The target is adenylate kinase from the Parcubacteria group.

Target sequence: MIKTFILMGLTGSGKGKQAELLSNKTGFPVISTGGRLREIVKVGDAVGKKVAEIMNSGDLVPSWFVQYIFQQALFGIGENDGVIFEGACRMEPEARLFTEVCEWLDRDFRVLYFKVSNATVAERLRKRQKIEDRQDDDPAVFQSRLKNFHEHTVPAVEYFRSINKVIDIDGEPLPDAVFAELWQKISAL

Starting binder sequence: QKIDFSNMTLKEFFDLGKIIMKKNKYSDEAFDLFARMADLYEKYGGDFYKYMSPEDKKLLDKLLSN

A model of the two together, with the target as the first chain:
Amino acid sequence: MIKTFILMGLTGSGKGKQAELLSNKTGFPVISTGGRLREIVKVGDAVGKKVAEIMNSGDLVPSWFVQYIFQQALFGIGENDGVIFEGACRMEPEARLFTEVCEWLDRDFRVLYFKVSNATVAERLRKRQKIEDRQDDDPAVFQSRLKNFHEHTVPAVEYFRSINKVIDIDGEPLPDAVFAELWQKISAL
Amino acid sequence: QKIDFSNMTLKEFFDLGKIIMKKNKYSDEAFDLFARMADLYEKYGGDFYKYMSPEDKKLLDKLLSN
Repeated sequence: MIKTFILMGLTGSGKGKQAELLSNKTGFPVISTGGRLREIVKVGDAVGKKVAEIMNSGDLVPSWFVQYIFQQALFGIGENDGVIFEGACRMEPEARLFTEVCEWLDRDFRVLYFKVSNATVAERLRKRQKIEDRQDDDPAVFQSRLKNFHEHTVPAVEYFRSINKVIDIDGEPLPDAVFAELWQKISAL
Repeated sequence: QKIDFSNMTLKEFFDLGKIIMKKNKYSDEAFDLFARMADLYEKYGGDFYKYMSPEDKKLLDKLLSN
């Protein structure tokens, strides 16, 4: 069975819920960029202070540091341990480096790409914003995230597709139906 | 002012989205139209406009004139 998964998709595609469901089913931990960054900042050493400065200034954490986070996770588990990544490989260079590291470790992986129409995502985010008042659900923020997704993340997905690592998942149904498709597709690996 | 909708680049498409959203104060109507246009752009690329419904083309004209 494949034990390393990268969940990819647009904000609002449901990938976070699917990471949770997959983790519950497999026992594999979920490594998210945001969660790991908060842990690093909390340590308060020189690196943590540098990360905090970047995040507080509104700048983006460098791609090489995001990749370090996921390499640290990969190096920190046994060869038979599983892991689920969310927020990794948002750009093609990051995807290529992730692949190189996994090949060096003899660790096979799959990308679970959650496909959903932008119309559906817009509706989901509008409902979530009204209930939760989340700043990243704001239409202006969504437009910027969609642009970045198309400019940077789609090329990363297409790279993974070119090396036959992508499993497309229909993200339009309710979460349990999405997970049923996901599980059926990865159980055959 | 006339916008050439033929063979739009990704940059031009998102610049168009900024215009629509700002002119309409980020209304739900503008947001939903942009999301539908983005679905067509993903499928057809720069030719997306010719696949828009007559209703959405009319709405786009309205939103661009505000």

All structures and binding effects described here are computed predictions, not laboratory measurements.

What does F31Y, which adds a hydroxyl to an aromatic ring in the binder's second helix, do to the starting design? That design has no reliable placement on the target, so none of its residues, F31 included, has definite partners. The variant ranks about the same. Its placement is also uncertain, and the starting design remains the running best.

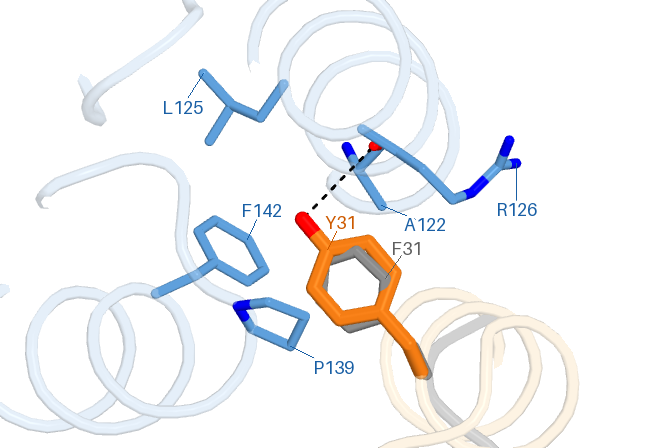
Binder mutation F31Y, with the old side chain gray, the new one orange, and target residues A122, L125, R126, P139 and F142 blue. Dashes in these pictures mark polar contacts in a single prediction; only those that persist from model to model count as bonds in the text.

Does it matter if D32E lengthens the neighboring acidic side chain, whose contacts are likewise unknown? Predicted binding is essentially unchanged. Glutamate carries the same charge a little farther out, but the binder still finds no definite site, and D32 stays.

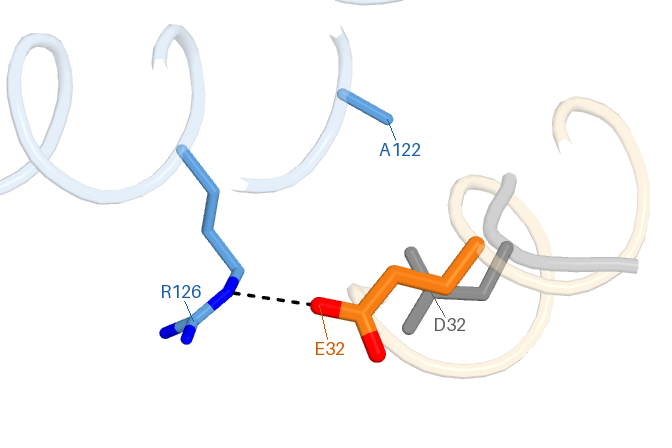
Binder mutation D32E with target residues A122 and R126.

In the first helix, where binder G17 has no assignable partner, what comes of G17A? The mutation is expected to make little difference and is not kept. Alanine generally favors a helix more than glycine does, yet the complex remains ill defined.

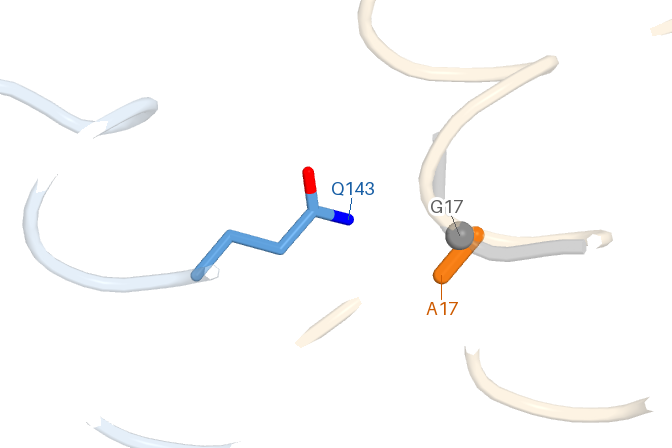
Binder mutation G17A with target residue Q143.

How does E42Y fare, trading a second-helix carboxylate with no established contacts for an aromatic ring? It ranks worse than the running best, so E42 stays. The lost charge or the added bulk could be responsible, but with neither design reliably docked, the contacts cannot say.

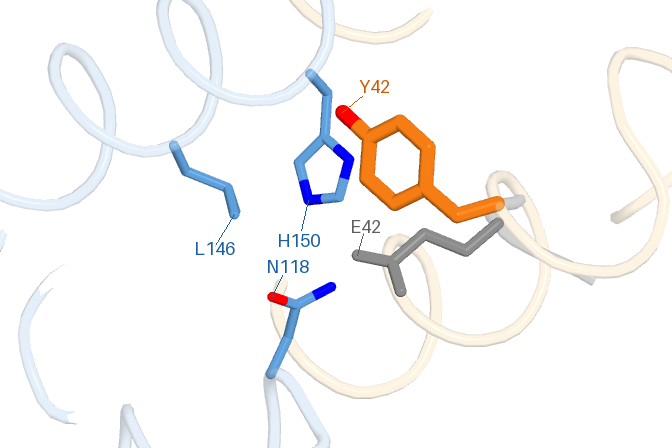
Binder mutation E42Y with target residues N118, L146 and H150.

One turn earlier, binder A38 also lacks known partners, so what happens when A38I enlarges it? The variant is expected to be a weaker binder and is dropped. No dependable interface appears. Isoleucine is bulkier and less suited to a helix than alanine, and either property might count against it.

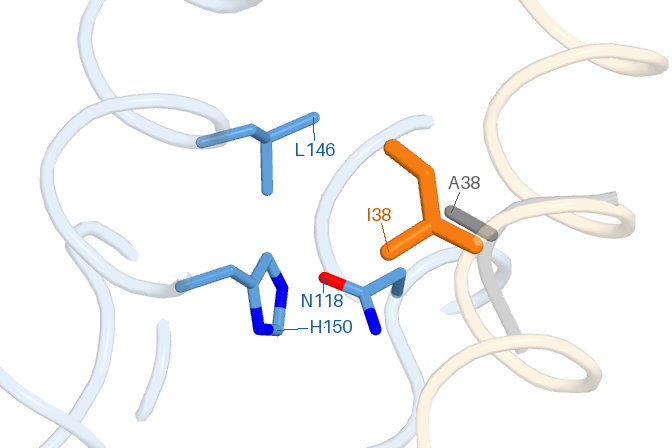
Binder mutation A38I with target residues N118, L146 and H150.

What is the effect of L10K/F14I/D32W, which adds a charge and removes a ring in the first helix while putting tryptophan in the second? None of the old residues has a defined contact. Together, the mutations are expected to hurt, and they are discarded. The binder's position stays doubtful, and the loss cannot be traced to any one of them.

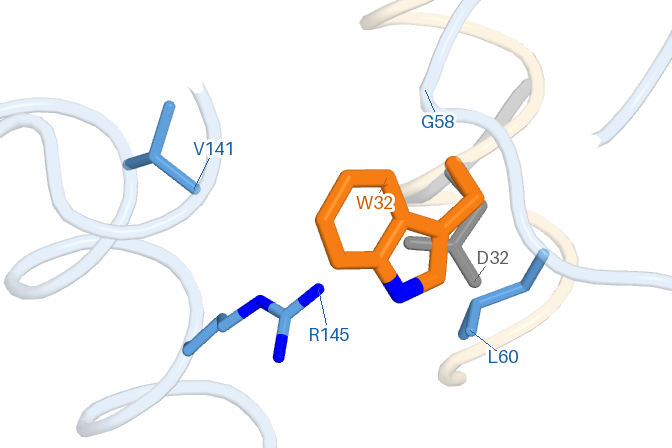
Binder mutation D32W with target residues G58, L60, V141 and R145, with the old binder overlaid on the new placement.

What if binder F14, still without known partners, keeps its ring and gains a hydroxyl through F14Y? This trial comes out about level with the running best. The extra polar group yields no trustworthy binding arrangement, so phenylalanine is retained.

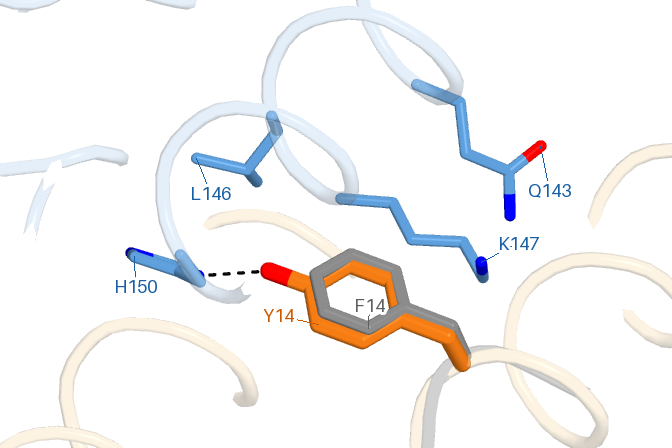
Binder mutation F14Y with target residues Q143, L146, K147 and H150.

Early in the second helix, how does the binder respond when D28L replaces an aspartate of unknown contacts with a hydrophobic side chain? The ranking hardly moves, and the mutation is not kept. Removing the charge and supplying leucine is not enough to settle the binder on the target.

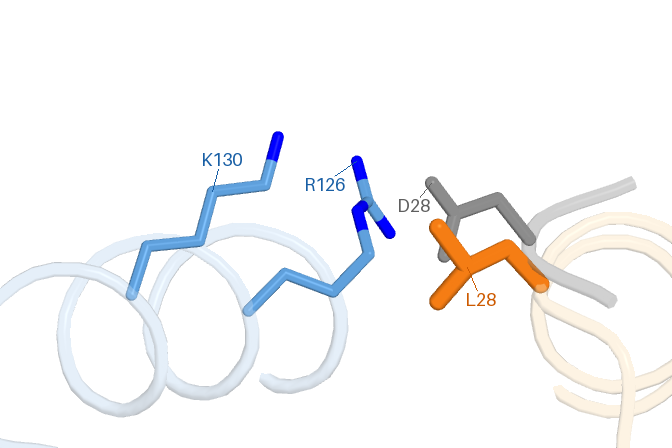
Binder mutation D28L with target residues R126 and K130.

Farther along that helix, what follows when D39F turns another aspartate with no assigned partner into phenylalanine? Predicted binding is weaker, leaving the starting design as the running best. A small polar group may be useful here, though there is no credible interface against which to check that idea.

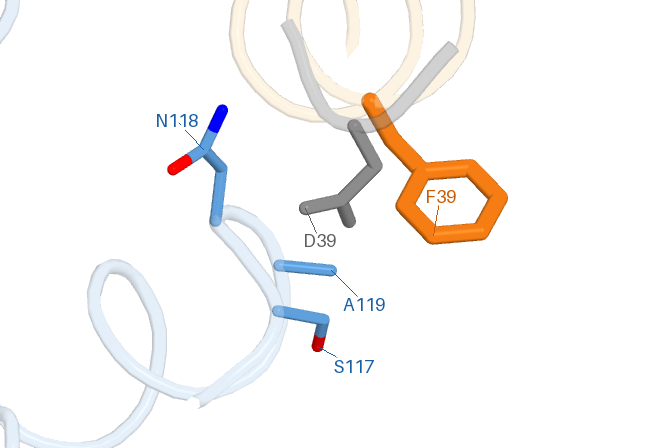
Binder mutation D39F with target residues S117, N118 and A119.

How does K18Q/D28F compare, removing a positive charge from the first helix and a negative one from the second? Neither old residue has definite contacts. The variant ranks better and becomes the running best, now with a defined site. Binder F28 rests against target R126 and Q129, while binder Q18 only grazes target Q143. A flat ring may suit those long side chains in a way that leucine does not, but neither mutation is tested alone, so the credit belongs to the pair.

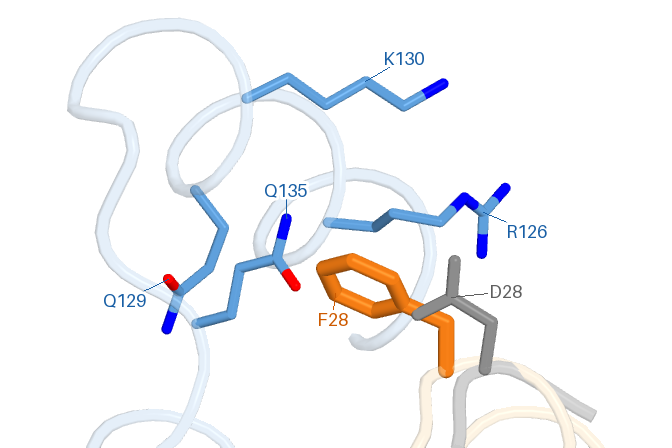
Binder mutation D28F with target residues R126, Q129, K130 and Q135.

With binder F31 now lying against target A122, P139 and F142, what does F31M do? It is expected to help and is carried forward. M31 keeps the same partners, and new contacts appear from binder M21 to target P139, binder F34 to target L146, and binder A35 to target F142. Flexible methionine probably fits this hydrophobic patch more easily than a rigid ring, letting the surrounding residues draw closer.

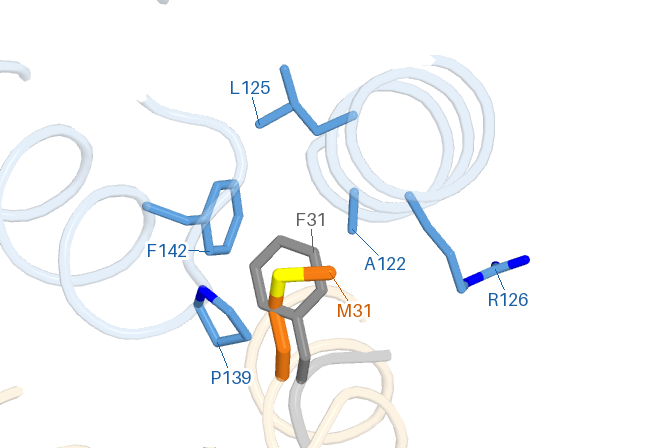
Binder mutation F31M with target residues A122, L125, R126, P139 and F142.

Binder R36, in the second helix, only brushes target A119, so what is the result of neutralizing it with R36Q? The design ranks worse, and arginine stays. Q36 makes the same marginal contact, which leaves the loss unexplained. The positive charge may matter through longer-range electrostatics or interactions within the binder.

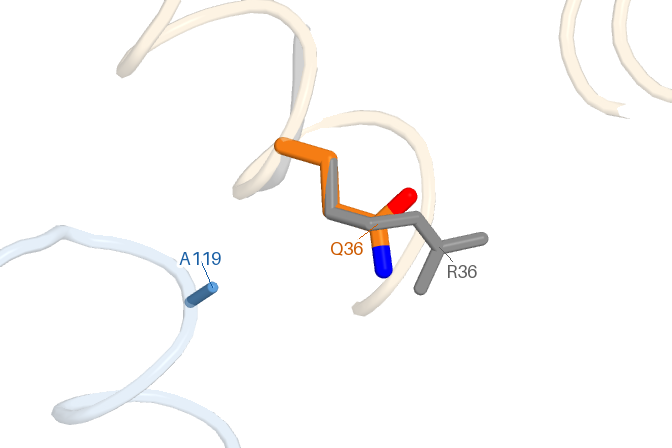
Binder mutation R36Q with target residue A119.

What happens when F28L/A35R/A38L reshapes the face of the second helix? Binder F28 meets target R126, Q129 and P139, binder A35 meets target N118 and F142, and binder A38 also touches target N118. Predicted binding is far weaker, and the set is rejected. The binder no longer has a clear placement. Larger residues may crowd the close approach that the alanines allow, although the lost ring could also contribute.

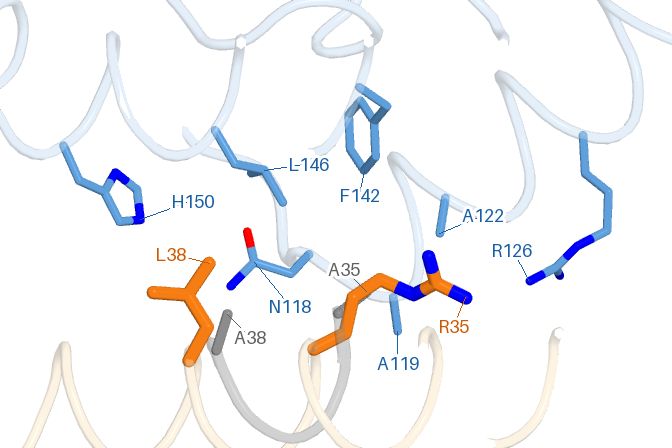
Binder mutations A35R/A38L with target residues including N118, A119, F142 and L146.

How does R36K play out at the binder arginine that lightly touches target A119? No appreciable change in binding is predicted, so the running best keeps R36. Lysine has the same glancing contact. Because it can stand in for arginine while glutamine cannot, positive charge seems to be the useful feature here.

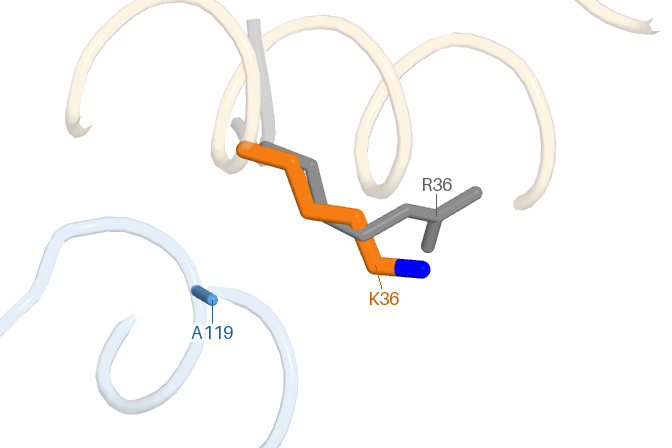
Binder mutation R36K with target residue A119.

Where does Y26I/F34R/A38Y leave the design? Binder Y26, in the loop between the first two helices, leans on target A140. In the second helix, binder F34 contacts target Q143 and L146, and binder A38 contacts target N118. The variant ranks far worse and is discarded. Its docking becomes uncertain, plausibly because arginine brings charge to a hydrophobic contact and tyrosine needs more room than alanine, but the individual effects cannot be separated.

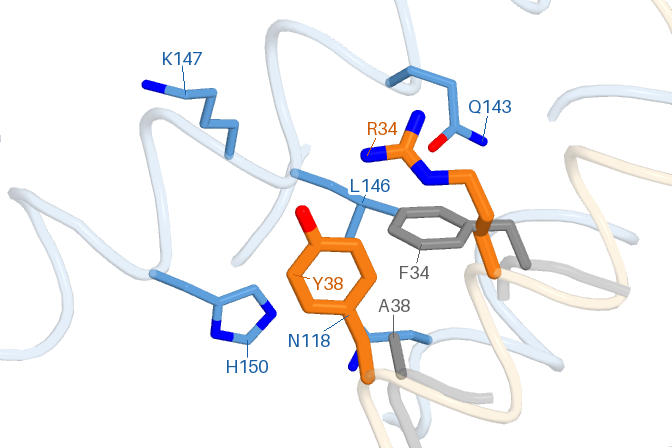
Binder mutations F34R/A38Y with target residues N118, Q143, L146, K147 and H150.

What do the charges introduced by M21R/F28D/M31K do? Binder M21 in the first helix and F28 and M31 in the second all touch target P139. F28 also reaches target R126 and Q129, and M31 reaches target A122 and F142. This variant is expected to be a much weaker binder and is not kept. No reliable interface remains. Burying charges around a nonpolar patch is probably costly, and any attraction between binder D28 and target R126 apparently fails to compensate.

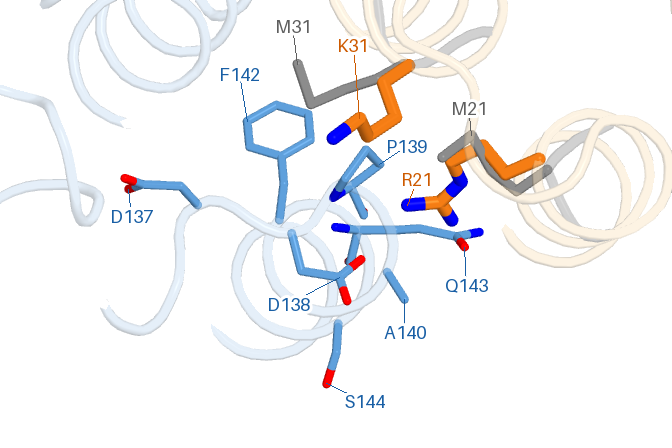
Binder mutations M21R/M31K, overlaid on the earlier design's placement, with target residues including D137, P139, F142 and Q143.

Binder D32 forms a salt bridge with target R126, so what comes of trimming it with D32A? Predicted binding is stronger, making this the running best. The salt bridge is gone and A32 only skims target A122, so the contacts do not account for the gain. Alanine may stabilize the second helix or avoid the cost of partly burying a carboxylate. Its small size could matter too, though the earlier glutamate and tryptophan variants, both without a defined site, offer little evidence.

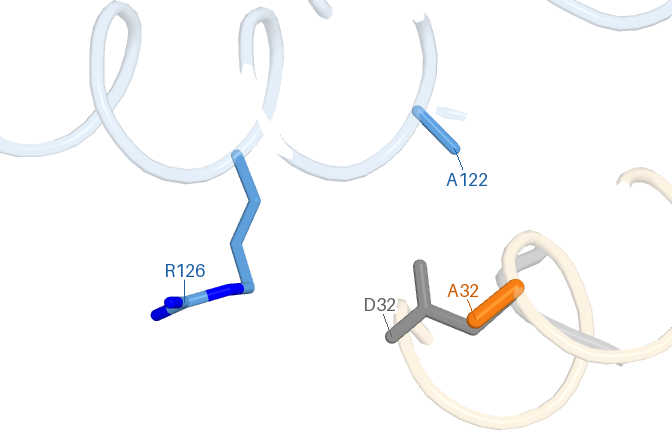
Binder mutation D32A with target residues A122 and R126.

How does the binder take to the polar amides of L10Q/Y26N/Y44N? Its first-helix L10 just reaches target H150, its loop residue Y26 lies against target A140, and its second-helix Y44 has no consistent target contact. The combination ranks better and becomes the running best. Binder Q10 grazes target H150 and E151, binder N26 fits against target P139 and A140, and binder N44 still has no steady partner. Binder F34 also gains a contact with target F142. A smaller loop residue may allow closer seating, but no mutation is isolated.

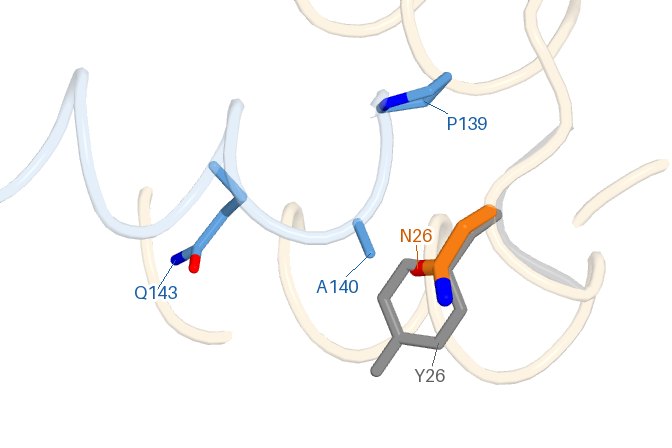
Binder mutation Y26N with target residues P139, A140 and Q143.

The overall best design carries L10Q/K18Q/Y26N/D28F/F31M/D32A/Y44N. It ranks far better than the start and has a confidently predicted interface.

Final binder sequence: QKIDFSNMTQKEFFDLGQIIMKKNKNSFEAMALFARMADLYEKNGGDFYKYMSPEDKKLLDKLLSN

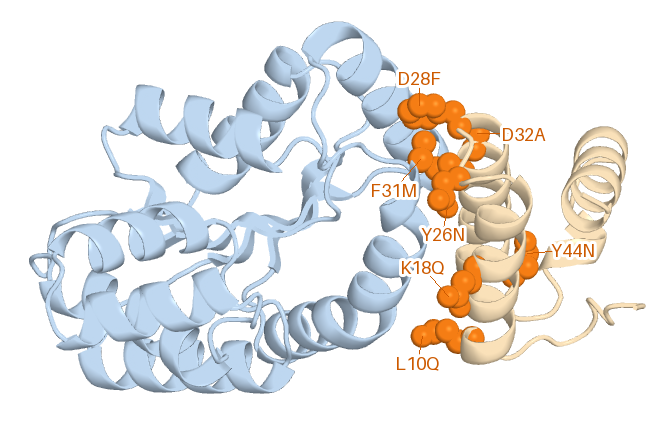
The whole final complex, with the target pale blue, the binder pale orange, and side chains that differ from the start as orange spheres.

Against this target, the predictions favor a hydrophobic binder face over target A122, P139, F142 and L146. On the binder, that means flexible methionine at 31, supported by M21 and aromatic F34. Rings also flank this center: binder F28 lies against target R126, Q129 and P139, while binder F14 meets target L146, K147 and H150 and has a backbone hydrogen bond with target Q143. Compact N26 in the binder's loop fits beside target P139 and A140, though it is favored only as part of a combination.

Along the binder's second helix, the predictions favor alanine at 32, 35 and 38, a positive charge at 36, and the original acids at 39 and 42. In the final model, binder D39 hydrogen-bonds to target N118 and to the backbone of N118 and A119, and binder E42 hydrogen-bonds to target N118 and H150. The changes to avoid are aromatic replacements for those acids, bulk at binder position 38 and, judging from combined mutations only, charges at binder positions 21, 28, 31, 34 and 35.